# Reading a mixed surface: nanobody edits on a winged helix-turn-helix regulator

The target is a winged helix-turn-helix transcriptional regulator from Weissella koreensis, and the binder is a nanobody. The chemical problem is a mixed surface: greasy patches sit between positively charged side chains, with a cluster of acids nearby. A binder has to fill the first, pair with the second and avoid crowding the third with negative charge.

Structures and binding changes alike were computed by a model; nothing was measured in the lab. Residues are numbered sequentially along each chain.

Target: MMLNDIGGKIKAASLLTDREFTRRVENKKLSATQLRFLKFIVLNRDNNLTTKQIERASLQGHATVSGVLRRLIRDGYTIESVNIHDRREKFIEPTEKGIQLVVANDKYLEIIDTMMLKDVSEDELDLLNRILDKIVTNLSSQI

Starting nanobody: QVQLQESGGGLVQPGGSLRLSCAASGTISSDRFMGWYRQAPGKERELVASIWGSYMKIYAESVEGRFTISRDNVKNTLYLQMNSLKPEDTAMYYCRDFETDSWGQGTQVTVSS

Structure prediction before any mutation:
């Protein structure tokens, strides 16, 4: 097996993406990770999204997901409600405040994507996506 | 606007498999939110699975473990791999792009012995 630094490069790209987003976000209300979770909740607002579904969908650990959700509720960006037919199931919905925060900051995610992909051809991007999908699949099969 | 075309439906016996495809025309970003819905006769249309980007996937409880949503960004195509099919999976299946609120025409899946 050849020695490589793919893990280091992926981590560096992720950290720099978060730093660039944090530098641009208005009022520094949420981190990039927290905003992505909020956007996910906004996108699913008509789908009866449950906190369990978020935890299953996330590649992050349970404690991280729980912390993000608590922060979103605490700061008034989302609300939880209990399923009256199964009290162990909790629905999560965005508030108007949460939706507006996503709308106000969504442009910065697009700007960062553009910066990230400068001088990256369409063929290179397609190959990169395929490689990253394989990496995620390989690592996810150990769960 | 995004135009969506489903294919891959058909008649299959219980326990069988089908793979649905949804071809998209126009530009689709790698972080696009898309999904599959189904509607059985006499029932409301329901979410089957959705995907945001490549990793954030949601499944209805009734299909968890049997269906897999995926996308191919080169082909601009969304897939639904449907395994261990049951008669209650019989429905018209629709592809949706959430950002433009665009729907395909649907593809019929019929699970019957």
């Amino acid at each position: 097996m050849m020695l490589n630094d793919i893990g280091g490069k992926i981590k560096a790209a992720s950290l720099l993406t978060d730093r660039e987003f944090t530098r641009r976000v208005e009022n520094k209300k949420l981190s990039a990770t927290q905003l992505r979770f909020l956007k996910f909740i906004v996108l699913n607002r008509d789908n009866n999204l449950t906190t369990k579904q978020i935890e299953r969908a996330s590649l992050q650990g349970h404690a991280t997901v729980s912390g993000v959700l608590r922060r979103l509720i605490r700061d008034g960006y989302t609300i939880e409600s209990v399923n009256i037919h199964d009290r162990r199931e909790k629905f999560i919905e965005p508030t108007e405040k949460g939706i507006q925060l996503v709308v106000a900051n969504d442009k910065y995610l697009e700007i960062i994507d553009t910066m990230m992909l400068k001088d990256v051809s369409e063929d290179e991007l397609d190959l990169l996506n395929r490689i990253l999908d394989k990496i995620v699949t390989n690592l996810s099969s150990q769960i | 606007q995004v135009q969506l075309q489903e294919s891959g439906g058909g008649l299959v016996q219980p326990g069988g498999s089908l793979r649905l495809s949804c071809a998209a025309s126009g530009t689709i970003s790698s972080d696009r939110f898309m999904g599959w819905y189904r509607q059985a006769p006499g029932k409301e249309r329901e979410l089957v699975a959705s995907i945001w980007g490549s990793y954030m996937k949601i499944y209805a409880e009734s299909v968890e473990g049997r269906f897999t949503i995926s996308r191919d960004n080169v082909k601009n195509t969304l897939y639904l791999q449907m395994n261990s099919l049951k008669p209650e999976d019989t429905a018209m299946y629709y592809c949706r792009d959430f950002e433009t609120d665009s729907w395909g025409q649907g593809t019929q899946v019929t699970v019957s012995s």

In the starting model, the binder's Trp52, Met56 and Ile58, all in CDR2, gathered around the target's Phe40. Phe33 in CDR1 covered Leu43 and Asn44. Asp31 sat near Asp113, a pairing of like charges. Each design below was compared with the working design, the best so far.

## S50Y + I58Y + F98V

This design changed two CDR2 positions and one in CDR3. Its predicted affinity came out far behind the working design's, and no edit was kept. Ser50 had only grazed the target's Asn44, and Phe98 had touched Leu43 and Asn47 lightly, while Ile58 was packed against Phe40, Leu49 and Gln53. The model could not place the variant reliably, so its contacts explain nothing. Two bulky tyrosines may have been too much for the space available.

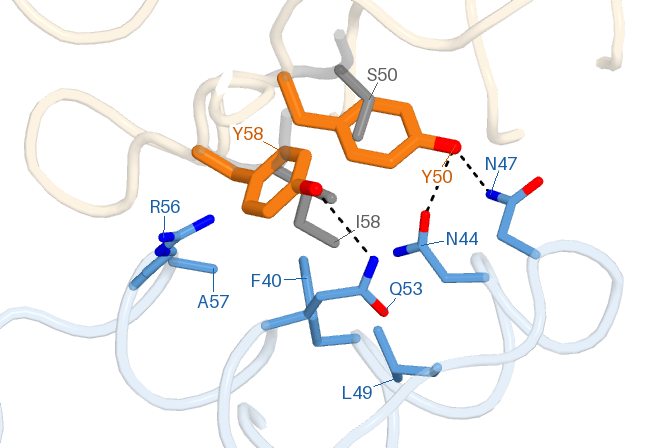
Close-up of S50Y and I58Y, with the old side chains in gray, the new ones in orange and target residues including Phe40, Asn44, Leu49 and Gln53 in blue. Each close-up shows one of several predicted models, with close polar atoms joined by dashes; only those that persist from model to model count as bonds in the text.

## W52L + M56F + E99D

Two CDR2 edits joined a shortened acid in CDR3. With them, the association of binder and target was predicted to deteriorate, and the working design stayed as it was. Trp52 had spanned Arg36, Lys39, Phe40 and Leu43; Leu52 kept only Phe40. Phe56 reached more of the target than Met56 had, adding Phe37 and Ser58, and Asp31 gained salt bridges with Arg36 and Lys39. Residue 99 had no steady contact either way. The lost tryptophan surface probably outweighed these gains.

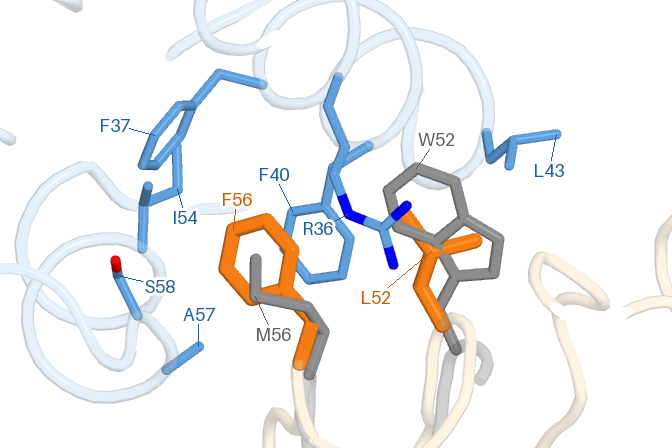
Close-up of W52L and M56F near the target's Arg36, Phe37, Phe40, Leu43 and Ala57.

## F33Y + F98M

Here a CDR1 phenylalanine gained a hydroxyl and a CDR3 phenylalanine became methionine. The complex was predicted to be about as tightly bound as before, and neither edit was carried forward. Tyr33 kept Leu43 and Asn44, added Phe40 and formed a hydrogen bond to Asn44. Met98 still made only light contacts. Elsewhere, Trp52 lost Leu43, and Arg56's salt bridge passed from the binder's Glu61 to Glu64. Gains and losses plausibly cancelled.

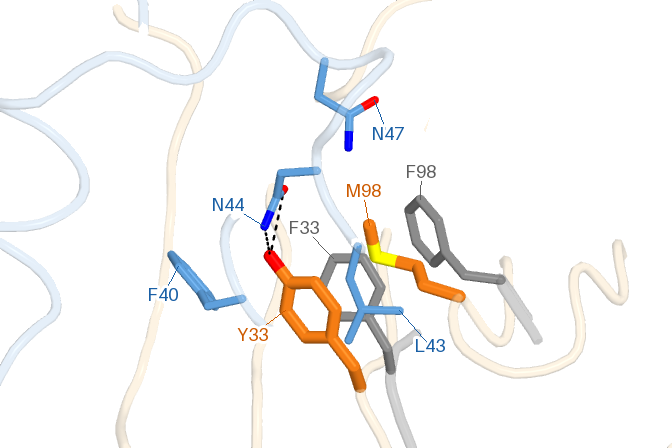
Close-up of F33Y and F98M beside the target's Phe40, Leu43, Asn44 and Asn47.

## W52L + E99D

This design repeated two earlier edits, leaving Met56 in place. The predicted change in binding was a large decrease, so Trp52 and Glu99 remained. Leu52 held Phe40 and Leu43 but lost Arg36 and Lys39, and Asp99 again found no steady partner. Tyr55 also let go of Val136, and Glu61 lost its salt bridge with Arg56. Leucine's smaller surface is the likeliest cause, given that residue 99 was idle in both models.

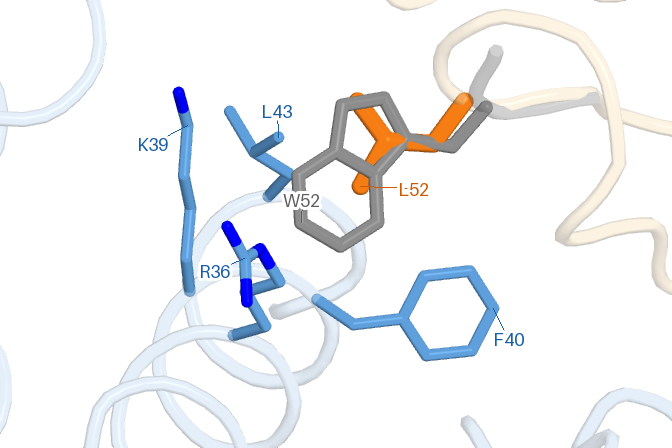
Close-up of W52L beside the target's Arg36, Lys39, Phe40 and Leu43.

## I58V + F98L

Both edits, one in CDR2 and one in CDR3, swapped a greasy side chain for a smaller one. The variant's predicted affinity came out behind the working design's, and both were dropped. Val58 still packed on Phe40, Leu49 and Gln53, and Leu98 touched Leu43 and Asn47 as lightly as Phe98 had. The listed partners barely changed, though Trp52 lost Leu43. Valine may simply fill the space less well than isoleucine.

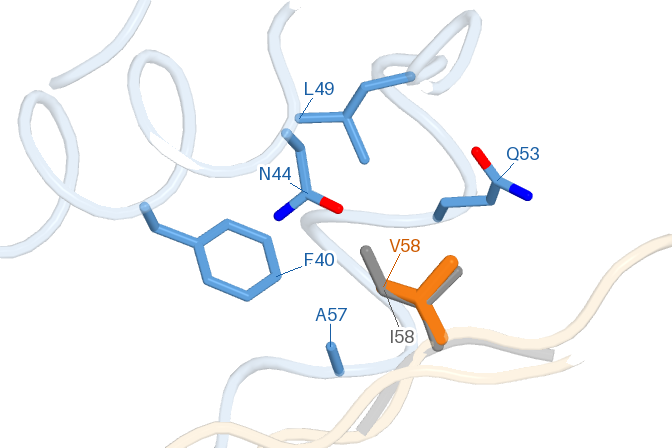
Close-up of I58V among the target's Phe40, Asn44, Leu49, Gln53 and Ala57.

## F33S + M56L + I58F

Three greasy positions changed at once: one in CDR1 became polar, and two in CDR2 changed shape. With these edits, binding was predicted to deteriorate badly, and the working design stood. Before, Phe33 had covered Leu43 and Asn44, Met56 had covered Phe40 and Ala57, and Ile58 had packed beside them. The new model gave no dependable pose, so the edits cannot be separated. Serine's poor match for Leu43 is one plausible contributor.

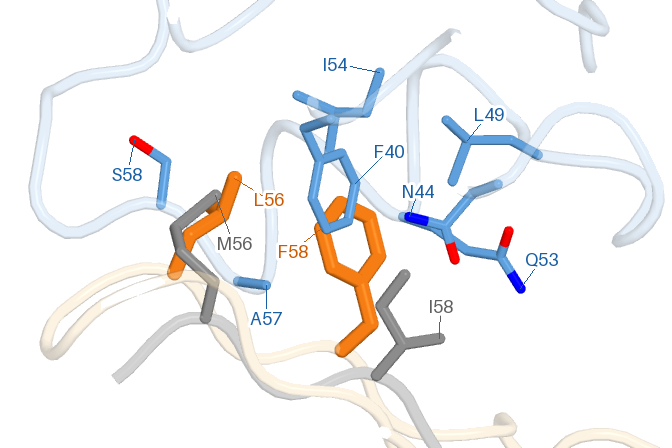
Close-up of M56L and I58F near the target's Phe40, Leu49, Gln53, Ala57 and Ser58.

## Y55R + I58Y + F98L

In this design CDR2 took on a positive charge at 55 and a tyrosine at 58, while CDR3 received leucine. The complex was predicted to be far more loosely bound, and nothing was kept. Tyr55 had packed on the target's Leu59 and Val136, greasy partners that a charged arginine would be expected to suit poorly. Again no trustworthy pose emerged, so that remains a guess.

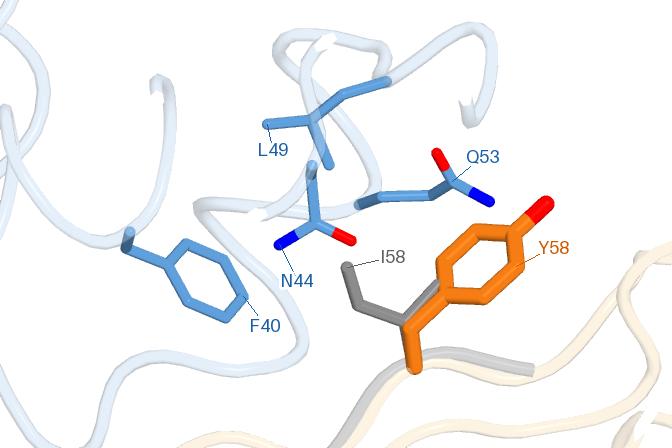
Close-up of I58Y, laid onto the earlier design's pose, with the target's Phe40, Asn44, Leu49 and Gln53.

## S50T + K57Y + I58Y

All three edits fell in CDR2. The predicted change in binding was a large decrease, and the original residues stayed. This time the model did place the variant. Tyr58 gained a hydrogen bond to Gln53 and kept Leu49, but lost the packing on Phe40 that Ile58 had supplied. Thr50 and Tyr57 still only brushed the target. One hydrogen bond probably did not repay the lost greasy contact.

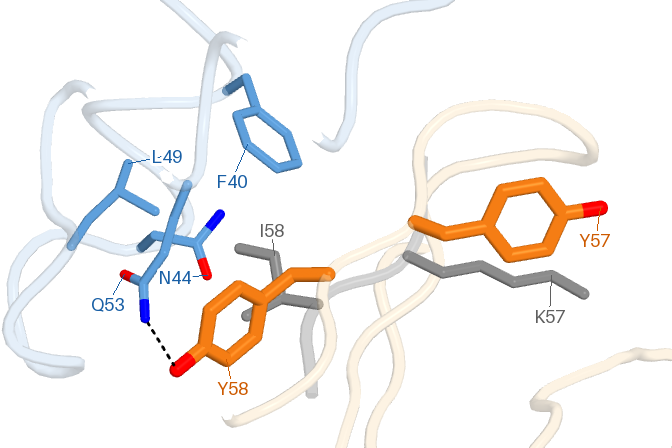
Close-up of K57Y and I58Y beside the target's Phe40, Asn44, Leu49 and Gln53.

## F33V + W52L + F98L

Three large aromatics, one in each CDR, gave way to smaller greasy residues. The variant's predicted affinity came out far ahead, so all three edits were carried into the working design. Val33 packed on Lys39, Phe40 and Leu43; Leu52 kept Arg36 and Phe40; Leu98 settled firmly on Leu43 and Asn44. Asp31 gained a salt bridge with Arg36, and Ser50 now packed on Phe40. Some contacts were lost, including Tyr55 with Val136. Smaller side chains may have allowed a closer fit, but only as a set: W52L had fallen behind without F33V.

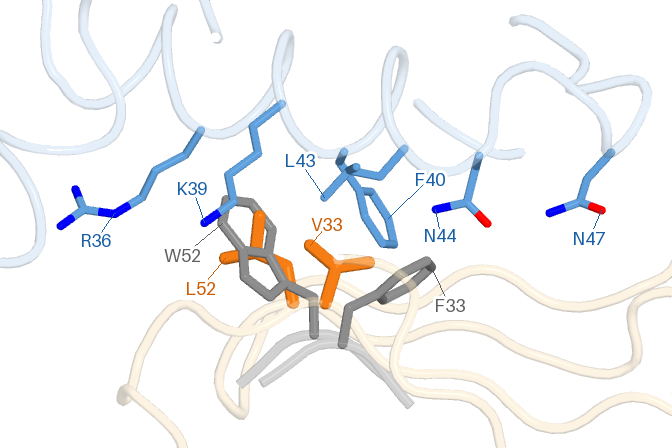
Close-up of F33V and W52L near the target's Arg36, Lys39, Phe40, Leu43 and Asn44.

## S50Q + Y55W + M56A

The next design changed three CDR2 residues. With them, the association was predicted to deteriorate badly, and none was adopted. In the new working design, Ser50 packed on Phe40 and hydrogen-bonded to Asn44, Tyr55 hydrogen-bonded to Arg36, and Met56 covered Arg36, Phe37 and Phe40. The variant had no reliable pose to compare. Alanine's small side chain could hardly cover what methionine had, which may be part of the cause.

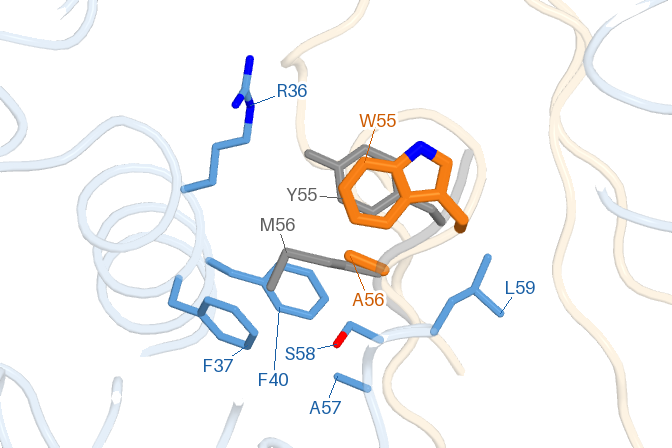
Close-up of Y55W and M56A, laid onto the earlier design's pose, with the target's Arg36, Phe37, Phe40, Ala57 and Leu59.

## S50G + Y59W

One CDR2 side chain was removed and another enlarged. The complex was predicted to be far more loosely bound, and both edits were dropped. Gly50 lost the contacts with Phe40 and Asn44. Trp59 kept the backbone hydrogen bond to Gln53 and added packing on Arg56. Since residue 59 lost nothing, the missing serine side chain is the likelier culprit, though the two were never tested apart.

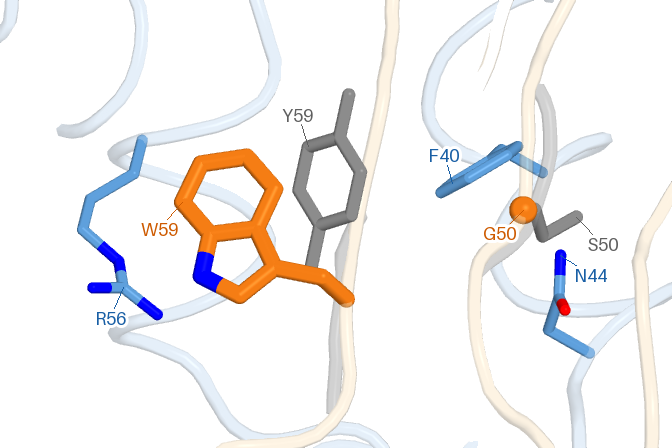
Close-up of S50G and Y59W beside the target's Phe40, Asn44 and Arg56.

## L52I + M56S

In CDR2, leucine became its branched isomer and methionine became a small polar residue. The predicted change in binding was a decrease, and the working design kept Leu52 and Met56. Ile52 held Arg36 and Phe40 and added Lys39, and Tyr55 regained Val136 along with a hydrogen bond to Asp133. Ser56, however, only grazed Phe40 and Ala57. Losing methionine's greasy cover probably cost more than the other contacts returned.

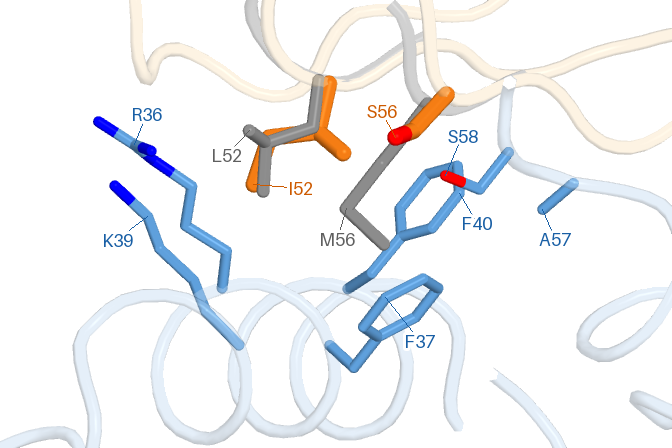
Close-up of L52I and M56S near the target's Arg36, Phe37, Lys39, Phe40 and Ala57.

## L98I + E99R

These CDR3 neighbors changed together, the second reversing its charge. The variant's predicted affinity came out far behind, and neither edit was kept. Glu99 had formed a salt bridge with Lys39 while sitting close to the like-charged Asp106. Arg99 inverted the arrangement, pairing with Asp106 but crowding Lys39. Ile98 kept Leu43 and lost Asn44. Trading one salt bridge for another evidently did not help; the new clash of positive charges may have hurt.

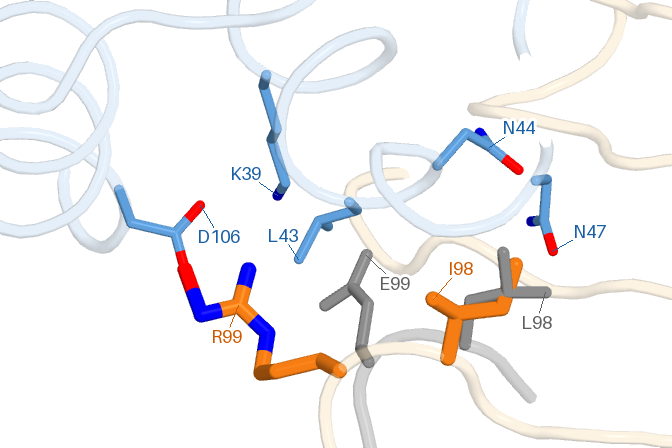
Close-up of L98I and E99R beside the target's Lys39, Leu43, Asn44 and Asp106.

## D31S + E99D

One edit removed an acid from CDR1; the other shortened one in CDR3. With both, the association was predicted to improve, and they joined the working design. Ser31 gave up the salt bridge with Arg36 but kept its backbone hydrogen bond to Lys39, packed on Leu109 and no longer placed a negative charge near Asp113. Asp99 kept its salt bridge with Lys39. Relief from acid-acid repulsion is a reasonable explanation, though the edits were not separated.

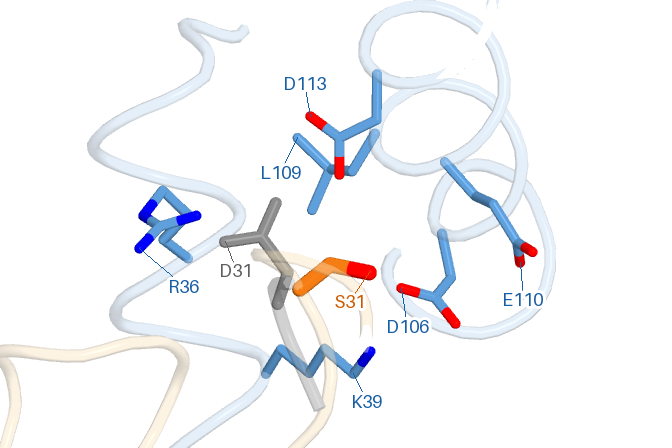
Close-up of D31S near the target's Arg36, Lys39, Leu109, Glu110 and Asp113.

## S31W + I58H + D99I

This design put a large aromatic in CDR1, a polar ring in CDR2 and a greasy residue in CDR3. The complex was predicted to be far more loosely bound, and the working design was unchanged. Trp31 gained Arg36, and His58 kept its partners and added Leu49. But Ile99 lost the salt bridge with Lys39, Val33 lost Phe40, and Tyr37 lost its hydrogen bond to Asn47. An uncharged side chain cannot replace that salt bridge, a likely part of the loss.

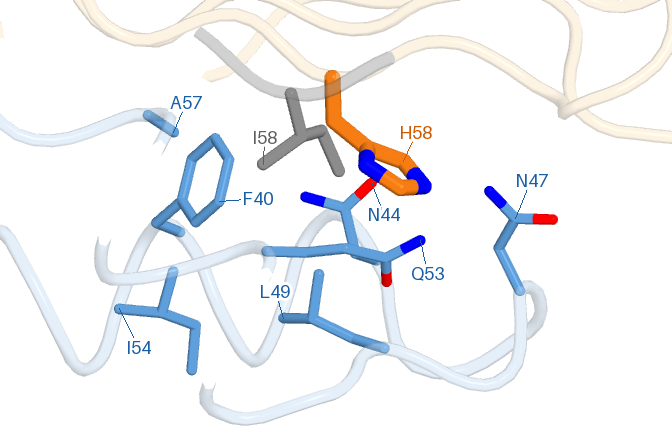
Close-up of I58H among the target's Phe40, Asn44, Leu49, Gln53 and Ala57.

The best design overall was therefore the one carrying D31S, F33V, W52L, F98L and E99D, predicted to bind far better than the start.

Final nanobody: QVQLQESGGGLVQPGGSLRLSCAASGTISSSRVMGWYRQAPGKERELVASILGSYMKIYAESVEGRFTISRDNVKNTLYLQMNSLKPEDTAMYYCRDLDTDSWGQGTQVTVSS

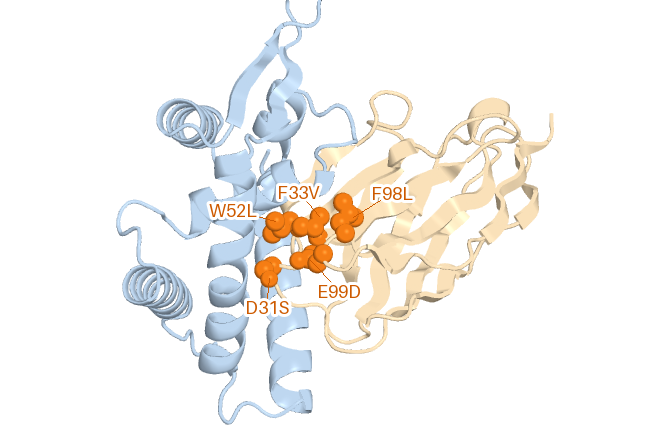
The whole final complex, with the target in pale blue, the binder in pale orange and the side chains that differ from the start as orange spheres.

## What this target wants from a binder

The predictions favor compact, greasy side chains around the target's Phe40 and Leu43: Val33, Leu52 and Leu98, introduced together. Leu52 fell behind in both designs that lacked Val33, so the set should not be read as three independent gains.

Position 58 gives the steadiest lesson. Valine, phenylalanine, histidine and tyrosine all appeared in designs that fell behind, which favors isoleucine against Phe40 and Gln53, although each had company. Methionine at 56 likewise outlasted phenylalanine, leucine, alanine and serine in combined designs; it covers Arg36, Phe37, Phe40 and Ala57. At 50, small and polar serine suits Phe40 and Asn44, and every design that replaced it fell far behind.

Charge needs placing with care. The predictions favor an acid at 99 to pair with Lys39, while arginine and isoleucine there both came in losing designs. At 31, uncharged serine seems to suit the neighborhood of Asp113 better than aspartate, though that edit arrived with E99D. Tyr55, reaching Leu59, Val136 and Asp133, and Glu64, pairing with Arg56, complete the picture.

What to avoid, on these predictions, is bulk or added polarity at 58, loss of greasy cover at 56, and positive charge beside Lys39.